# Refining a minibinder against a Nudix hydrolase domain-containing protein

The target was a Nudix hydrolase domain-containing protein from Chloroflexota.

Target sequence: MTWRPSAYGLCFDDQGRVLLLDNTYNGRCEFPGGGVEIWESLSEAVVREVWEETGLYVTIGRMFHTQEAFYLTPGGSHWHVLQHYFFVTVDGGDLRDSIIPGEYAQNPHWADTHTLQPDDLTIGWDALQVALSQR

Starting binder: MKAIVELREAGDKVWAVVRTKDDAGKQHPPEVIEITDADAEEIRALADRYGLLQDPEGLYGHYSAFVDQPAALAELLAILARN

Computed backbone of the complex, before any changes:
Amino acid sequence: MTWRPSAYGLCFDDQGRVLLLDNTYNGRCEFPGGGVEIWESLSEAVVREVWEETGLYVTIGRMFHTQEAFYLTPGGSHWHVLQHYFFVTVDGGDLRDSIIPGEYAQNPHWADTHTLQPDDLTIGWDALQVALSQR
Amino acid sequence: MKAIVELREAGDKVWAVVRTKDDAGKQHPPEVIEITDADAEEIRALADRYGLLQDPEGLYGHYSAFVDQPAALAELLAILARN
Repeated sequence: MTWRPSAYGLCFDDQGRVLLLDNTYNGRCEFPGGGVEIWESLSEAVVREVWEETGLYVTIGRMFHTQEAFYLTPGGSHWHVLQHYFFVTVDGGDLRDSIIPGEYAQNPHWADTHTLQPDDLTIGWDALQVALSQR
Repeated sequence: MKAIVELREAGDKVWAVVRTKDDAGKQHPPEVIEITDADAEEIRALADRYGLLQDPEGLYGHYSAFVDQPAALAELLAILARN
């Protein structure tokens, strides 16, 4: 069993859309984010991941939700994942695909929150509901 | 200066993704460098020789090592410069 800290940023526009990535492995969508490196804070990880995966520069807002998950990896490892969700606001940049080779999260886009269903997201449906209730 | 080196396979190629942080705490954009299988093995061996903190599976399924010793960093950069 291995602890896996992760952090995600929810970025909304003024038209009721939220920034998502396509998960090329399972066909669902994900918020930008990922693993927290040993040398950075949760907030620093969100800013870094958003830039790496989408090309956007963001200002970090507050952490509004946490959640845990337990995964069995294909390699047989058991992960206890700690998920931290933040509001973020765009400061600049232009959307582009991830600069990281082999990254499964691709095609950053704005998705209408009014049409999303739970099965559209790999993770973070509860986080999205919390975020929408607090906007 | 410290670094985190992540090794990835994409297509038929091997990549080093190198994130650096200077002594003032400034984190720099990652450098993405195509490397050989031999270079990747040298990076793993380097991490072993210096006793670096490493993750064989990575945080999300990719090998990584924390390069926090100046001599180890110099060797890493020398390996990467061959490409």

All structures and changes in binding came from computation, not measurement.

## Step 1

The first mutations were Q27->S, E57->K and Y60->F, all in binder loops. Q27 had grazed target W39, E40 and R48, E57 had hydrogen-bonded to target S77, and Y60 had no stable partner.

Per the predictions, the trio appeared to compromise binding. F60 settled against target P74 and Y104, but S27 and K57 made no lasting contact. Losing the serine bond may have outweighed the new packing.

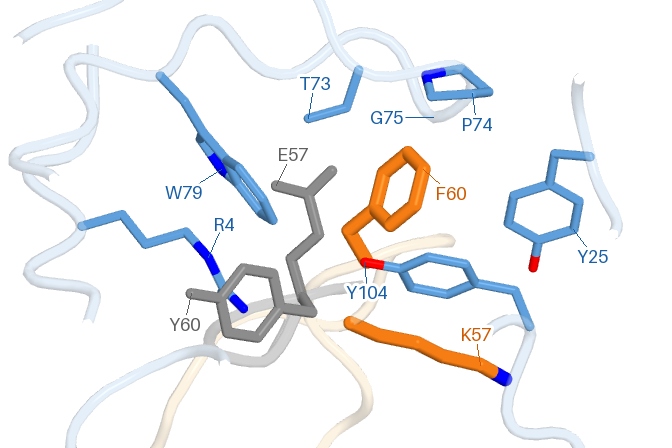
Y60->F and E57->K near target R4, P74 and Y104, with old side chains gray, new ones orange and target residues blue. In every panel, a dashed line is a polar contact in that particular model; some don't hold up in repeat predictions, and the text doesn't count them.

## Step 2

W15->M and R19->N changed the binder's second strand. W15 had rested on target P101, while R19 had salt-bridged target E37 and E52 and leaned on target W39.

In simulations, the variant was predicted to bind far less favorably than the running best. No reliable pose emerged, so the missing arginine charge is only a plausible cause.

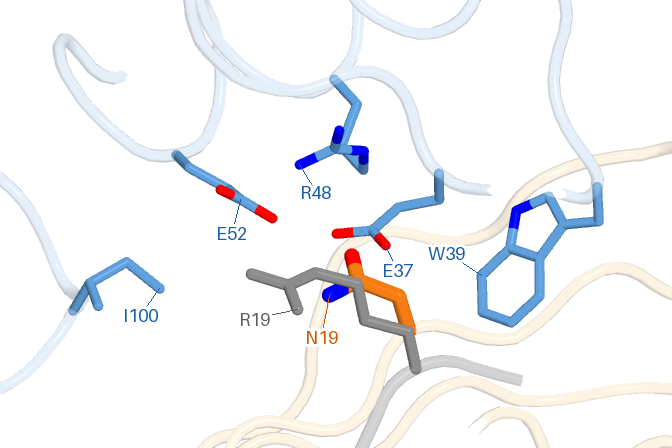
R19->N beside target E37, W39 and E52.

## Step 3

R19->H came with the loop mutations P30->K and D55->Q. R19 had paired with target E37 and E52, P30 had touched target E52 and I99, and D55 had salt-bridged target R4.

Under these mutations, predicted affinity moved sharply downward. H19 hydrogen-bonded to target E37 and K30 took over both glutamate bridges, but the links to target R4 and S77 vanished. Relocating the positive charge apparently could not compensate.

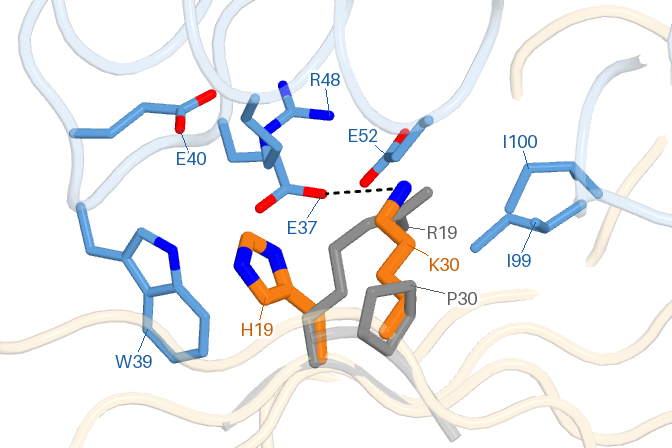
R19->H and P30->K near target E37, R48 and E52.

## Step 4

E57->D and L59->A shortened two binder loop residues. E57 had bonded to target S77, and L59 had brushed target W79.

Modelled target engagement was comparable to the running best, and neither mutation was kept. D57 retained the hydrogen bond and A59 the faint contact, suggesting that a shorter acid sufficed and leucine contributed little.

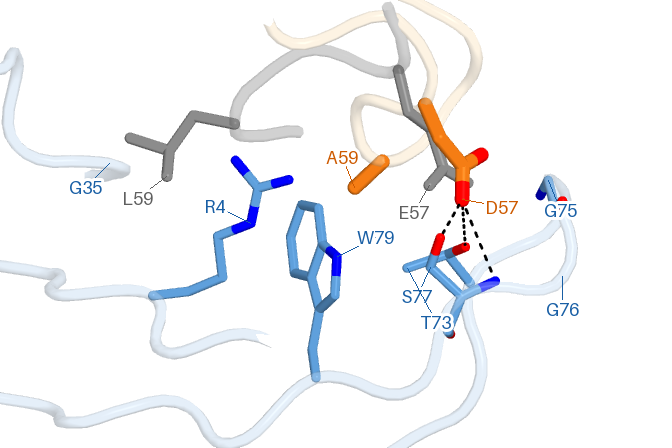
E57->D and L59->A near target S77 and W79.

## Step 5

K21->H accompanied L59->I. On the second strand, K21 had lain against target W39 and hydrogen-bonded to its backbone; L59 had skimmed target W79.

Engineered into the running best, the pair greatly loosened predicted binding. Both new residues made only glancing contacts, and binder R19 left target W39 as binder D68 met it. Histidine probably lacked lysine's reach to the backbone.

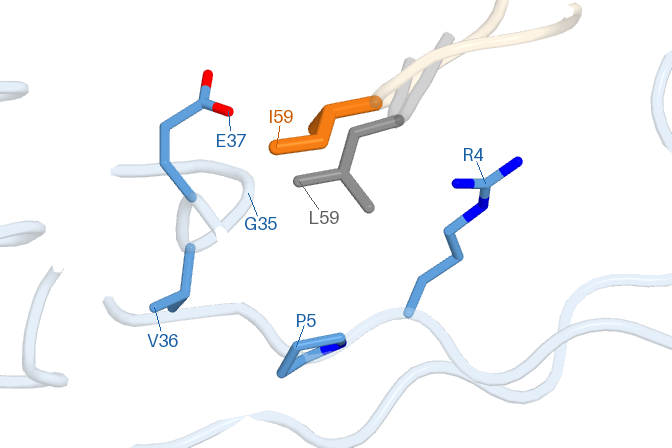
L59->I near target R4, G35 and E37.

## Step 6

A3->V and V32->N altered the first and third strands. A3 had scarcely reached target W39, and V32 had packed against target P101.

Per the calculations, the pair appeared neutral, and it was not retained. N32 kept that packing and hydrogen-bonded to the backbone of target I99. Binder R8 lost its bond to the backbone of target P101, perhaps cancelling the gain.

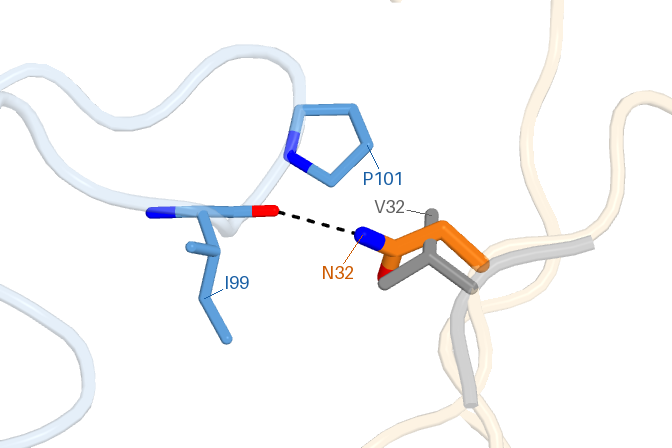
V32->N beside target I99 and P101.

## Step 7

A3->G, R8->E and R19->G came together. A3 had grazed target W39, and R19 had bridged target E37 and E52. R8, on the first strand, had contacted target I100 and P101 and salt-bridged target E103.

The simulated variant was expected to bind much less favorably, and it had no dependable pose. Removing two arginines and adding an acid probably suited this acidic surface poorly.

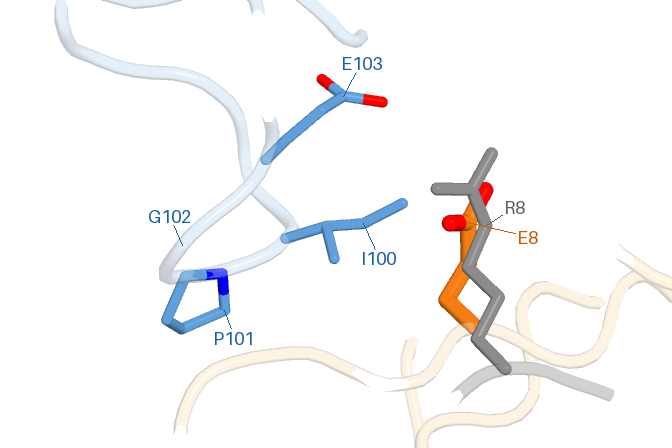
R8->E near target I100, P101 and E103.

## Step 8

W15->F was paired with L59->E. W15 had covered target P101, whereas L59 had hardly reached target W79.

Under this pair, predicted affinity moved upward, and the variant became the running best. F15 still covered the proline. E59 hydrogen-bonded to target Y71 and packed against target Y71 and W79, while binder Y60 gained a bond to target N23. A carboxylate accepting tyrosine's hydrogen bond plausibly anchored the loop, although neither mutation was tested alone.

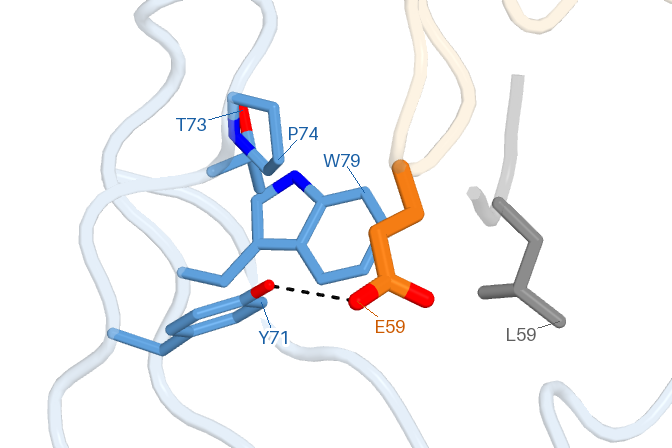
L59->E near target Y71 and W79, with the old binder overlaid on the new pose.

## Step 9

R19->E reversed a charge and E59->L restored leucine. R19 had salt-bridged target E52, and E59 had bonded to target Y71.

Computed engagement was greatly reduced relative to the running best. No trustworthy pose was available to explain it, but repulsion from target E37 and E52 could have compounded the loss of the loop's hydrogen bond.

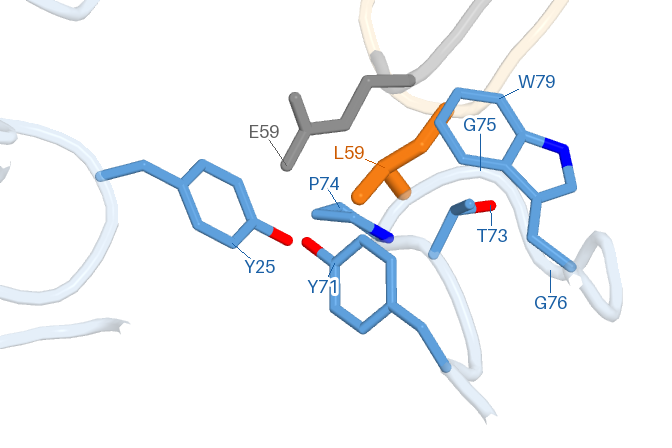
E59->L near target Y71 and W79, overlaid on the earlier design's pose.

## Step 10

R8->V and E59->Q removed two charges. R8 had engaged target I100 and E103, and E59 had held target Y71 and W79.

Built into the running best, they loosened modelled binding severely. V8 merely brushed target P101, Q59 made only faint contacts elsewhere, and binder Y60 lost target N23 and P74. Glutamine seemingly could not stand in for glutamate, though losing the arginine may have mattered as much.

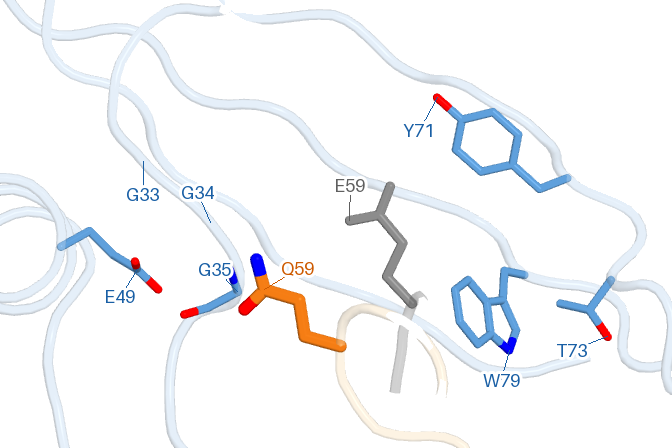
E59->Q among target G35, E49, Y71 and W79.

## Step 11

I4->M and A10->I, on the first strand, joined E57->Y. I4 had touched target E37 and W39, A10 had met target P101, and E57 had hydrogen-bonded to target R4 and S77.

Per the predictions, the set appeared to weaken binding. M4 and I10 preserved their packing, but Y57 lost both bonds and binder D55 lost its salt bridge. The bulky ring may have unsettled the loop.

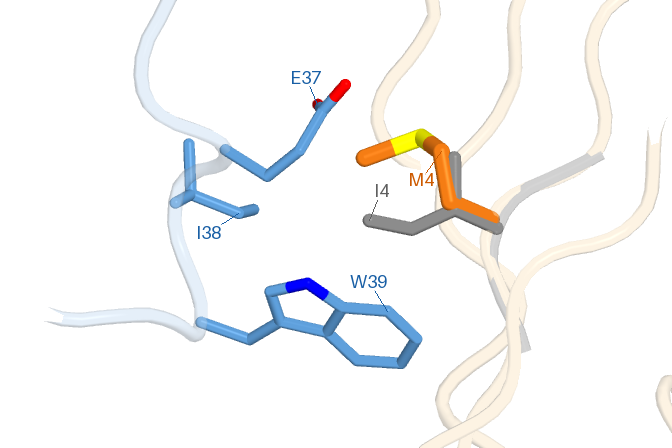
I4->M beside target E37, I38 and W39.

## Step 12

Y60->R and F66->W replaced two aromatics. Y60 had bonded to target N23 and nestled against target Y25, P74 and Y104. F66, on the fourth strand, had contacted target I38 and W39.

This variant was predicted to bind less favorably than the running best. R60 kept only target Y104, W66 kept only target I38, and binder E59 released target Y71. The original rings probably fitted their surfaces more closely.

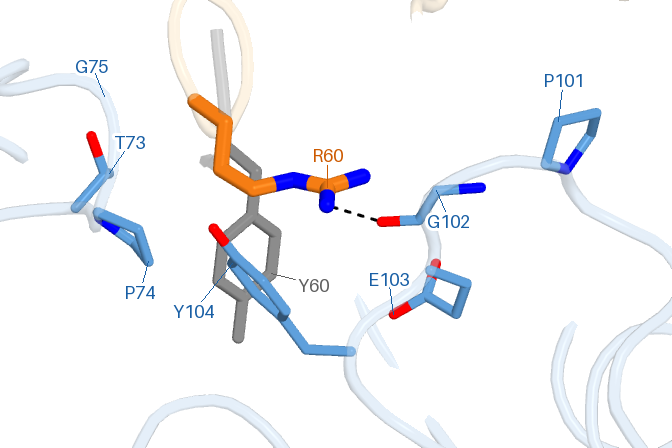
Y60->R near target P74 and Y104.

## Step 13

F15->L and E59->L introduced two leucines. F15 had rested on target P101, and E59 on target Y71 and W79.

With these mutations, expected affinity fell steeply. L15 still touched the proline, but binder R8 and A10 lost their packing nearby. L59 lay against target W79 and Y104 without a hydrogen bond. Hydrophobic contact apparently could not replace the ring, the carboxylate or both.

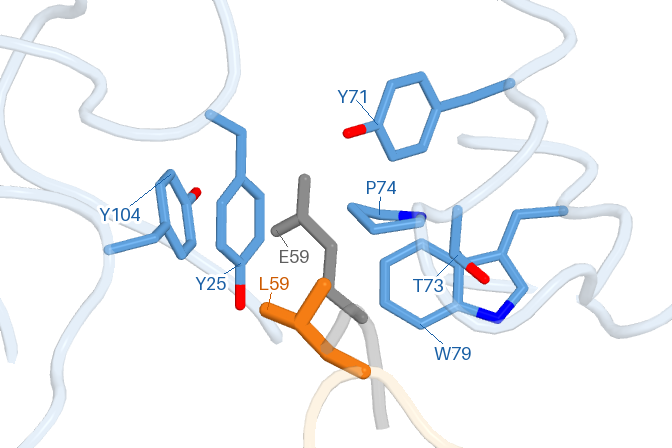
E59->L among target Y71, W79 and Y104.

## Step 14

K21->Y, E59->T and Y60->E replaced residues that had hydrogen-bonded to target W39, Y71 and N23, respectively.

The predicted effect on engagement was a large reduction. Y21 kept its packing but not its bond. T59 bonded to target E37 and E60 to the backbone of target G35, close to the like charge of target E49. These new loop partners were probably poor substitutes.

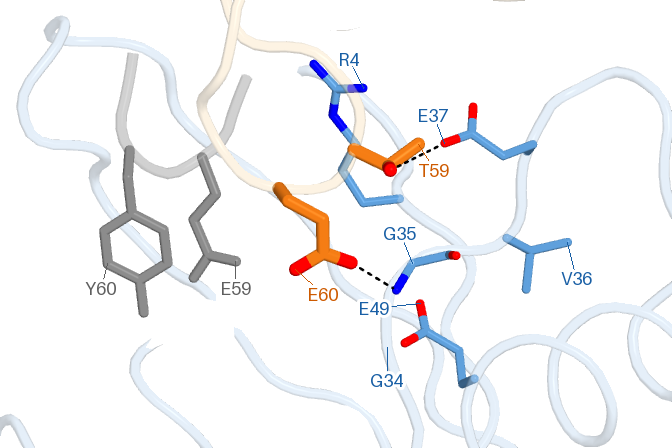
E59->T and Y60->E near target G35, E37 and E49, with the old binder overlaid on the new pose.

## Step 15

I4->M, L53->V and E59->L were combined. I4 had contacted target E37 and W39, loop residue L53 had grazed target I38, and E59 had bonded to target Y71.

Introduced into the running best, they loosened computed binding. M4 kept its partners, V53 had none, and L59 only skimmed target W79. Binder Y60 lost target N23, Y25 and P74, suggesting that E59 had helped position its neighbor.

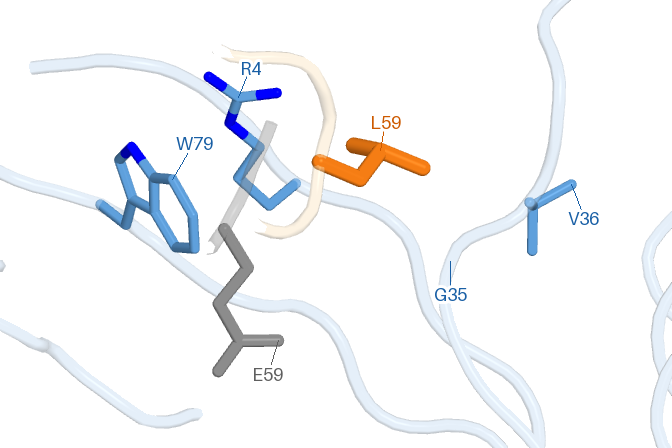
E59->L near target G35 and W79, with the old binder overlaid on the new pose.

## Step 16

A3->F and R8->Q changed the first strand. A3 had brushed target W39, and R8 had engaged target I100 and E103.

Per the modelling, the pair appeared to compromise binding badly. F3 gained nothing, and Q8 held target I100 without the salt bridge. The missing charge may have mattered. Binder E59 also lost target Y71, which the local contacts did not explain.

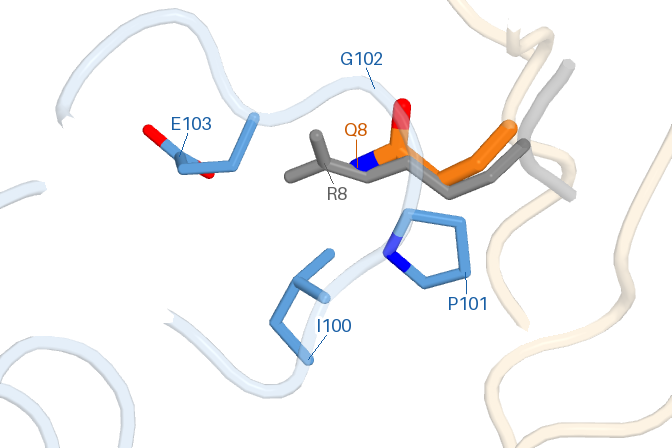
R8->Q beside target I100 and E103.

## Step 17

Q27->F and E59->R replaced loop residues that had hydrogen-bonded to target E40 and Y71, respectively.

In the simulated complex, the variant was predicted to bind less favorably. F27 packed against target W39, E40 and E44, while R59 salt-bridged target E30 and stayed on target W79. The new contacts apparently did not repay the lost hydrogen bonds.

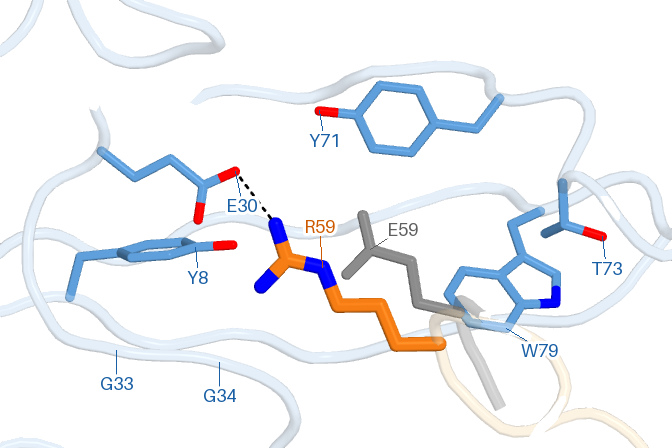
E59->R among target E30, Y71 and W79.

## Step 18

A3->L accompanied D55->N and Y60->F. A3 had skimmed target W39, D55 had salt-bridged target R4, and Y60 had hydrogen-bonded to target N23.

Under this trio, predicted affinity dropped markedly. L3 stayed peripheral, N55 disengaged, and F60 shifted onto target Y71. Binder E57 and E59 lost their bonds to target S77 and Y71. Removing a charge and a hydroxyl may have disrupted an interdependent network.

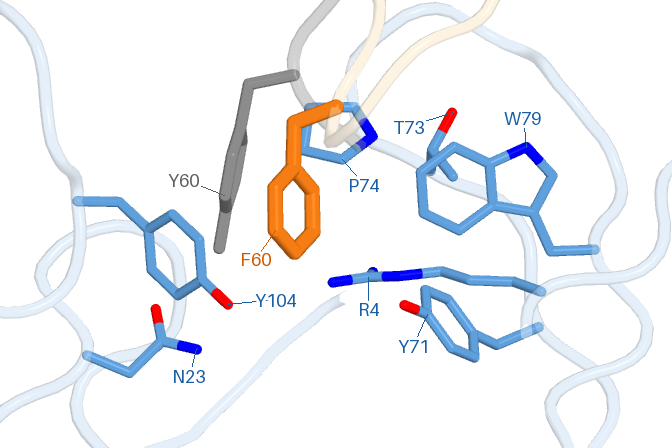
Y60->F near target N23, Y71 and P74.

## Step 19

K2->R, V32->I and H62->E were made together. K2, on the first strand, had lain against target W39, V32 had touched target P101, and loop residue H62 had no stable partner.

Predicted engagement improved relative to the running best, and all three were kept. R2 stayed on the tryptophan, I32 additionally reached target I99, and E62 remained unengaged. The backbone of binder E59 gained a hydrogen bond to target T73. Isoleucine's extra carbon may have improved packing, but its contribution was not isolated.

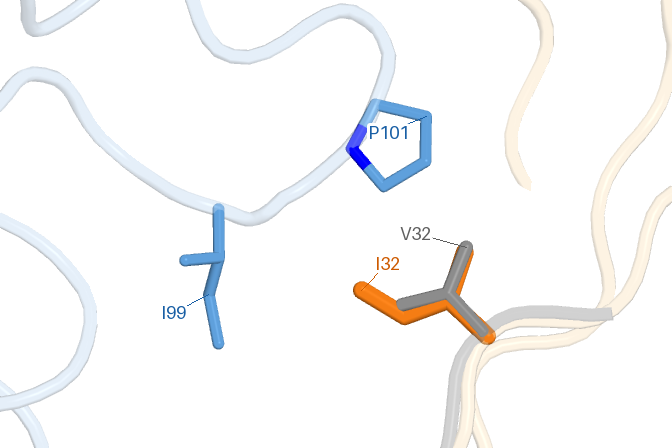
V32->I beside target I99 and P101.

## What this target wants

The best design carried W15->F, L59->E, K2->R, V32->I and H62->E, and was predicted to bind far better than the start.

Final binder: MRAIVELREAGDKVFAVVRTKDDAGKQHPPEIIEITDADAEEIRALADRYGLLQDPEGEYGEYSAFVDQPAALAELLAILARN

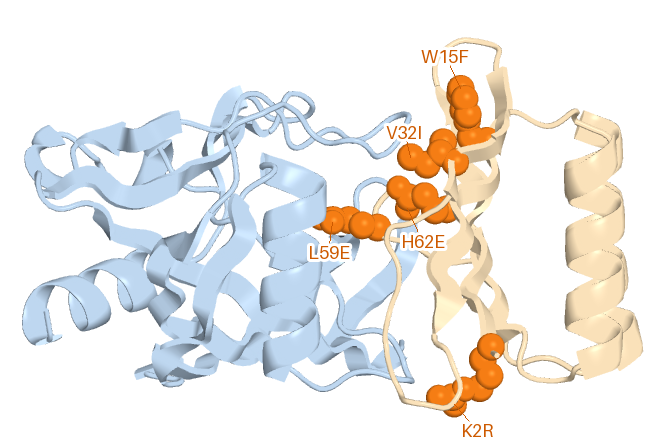
The final complex, with the target pale blue, the binder pale orange and the mutated side chains as orange spheres.

On the binder's strands, the predictions favored surrounding target W39 with long or hydrophobic side chains: R2, I4, R19, K21 and F66. R19 and K21 also supplied positive charges for target E52 and E44. The target's I99 to P101 stretch suited nonpolar packing from binder A10, V17, P30, I32 and an aromatic at 15, alongside R8.

In the binder's loop, the predictions favored specific polar partners: D55 for target R4, an acid at 57 for target S77, and E59 for target Y71. Tyrosine at binder position 60 fitted against target Y25, P74 and Y104.

They disfavored variants that replaced binder R8, R19, K21, D55 or Y60, put lysine or tyrosine at 57, or gave up E59, even when new contacts formed. Because mutations always came in groups, these preferences for individual positions remain inferences.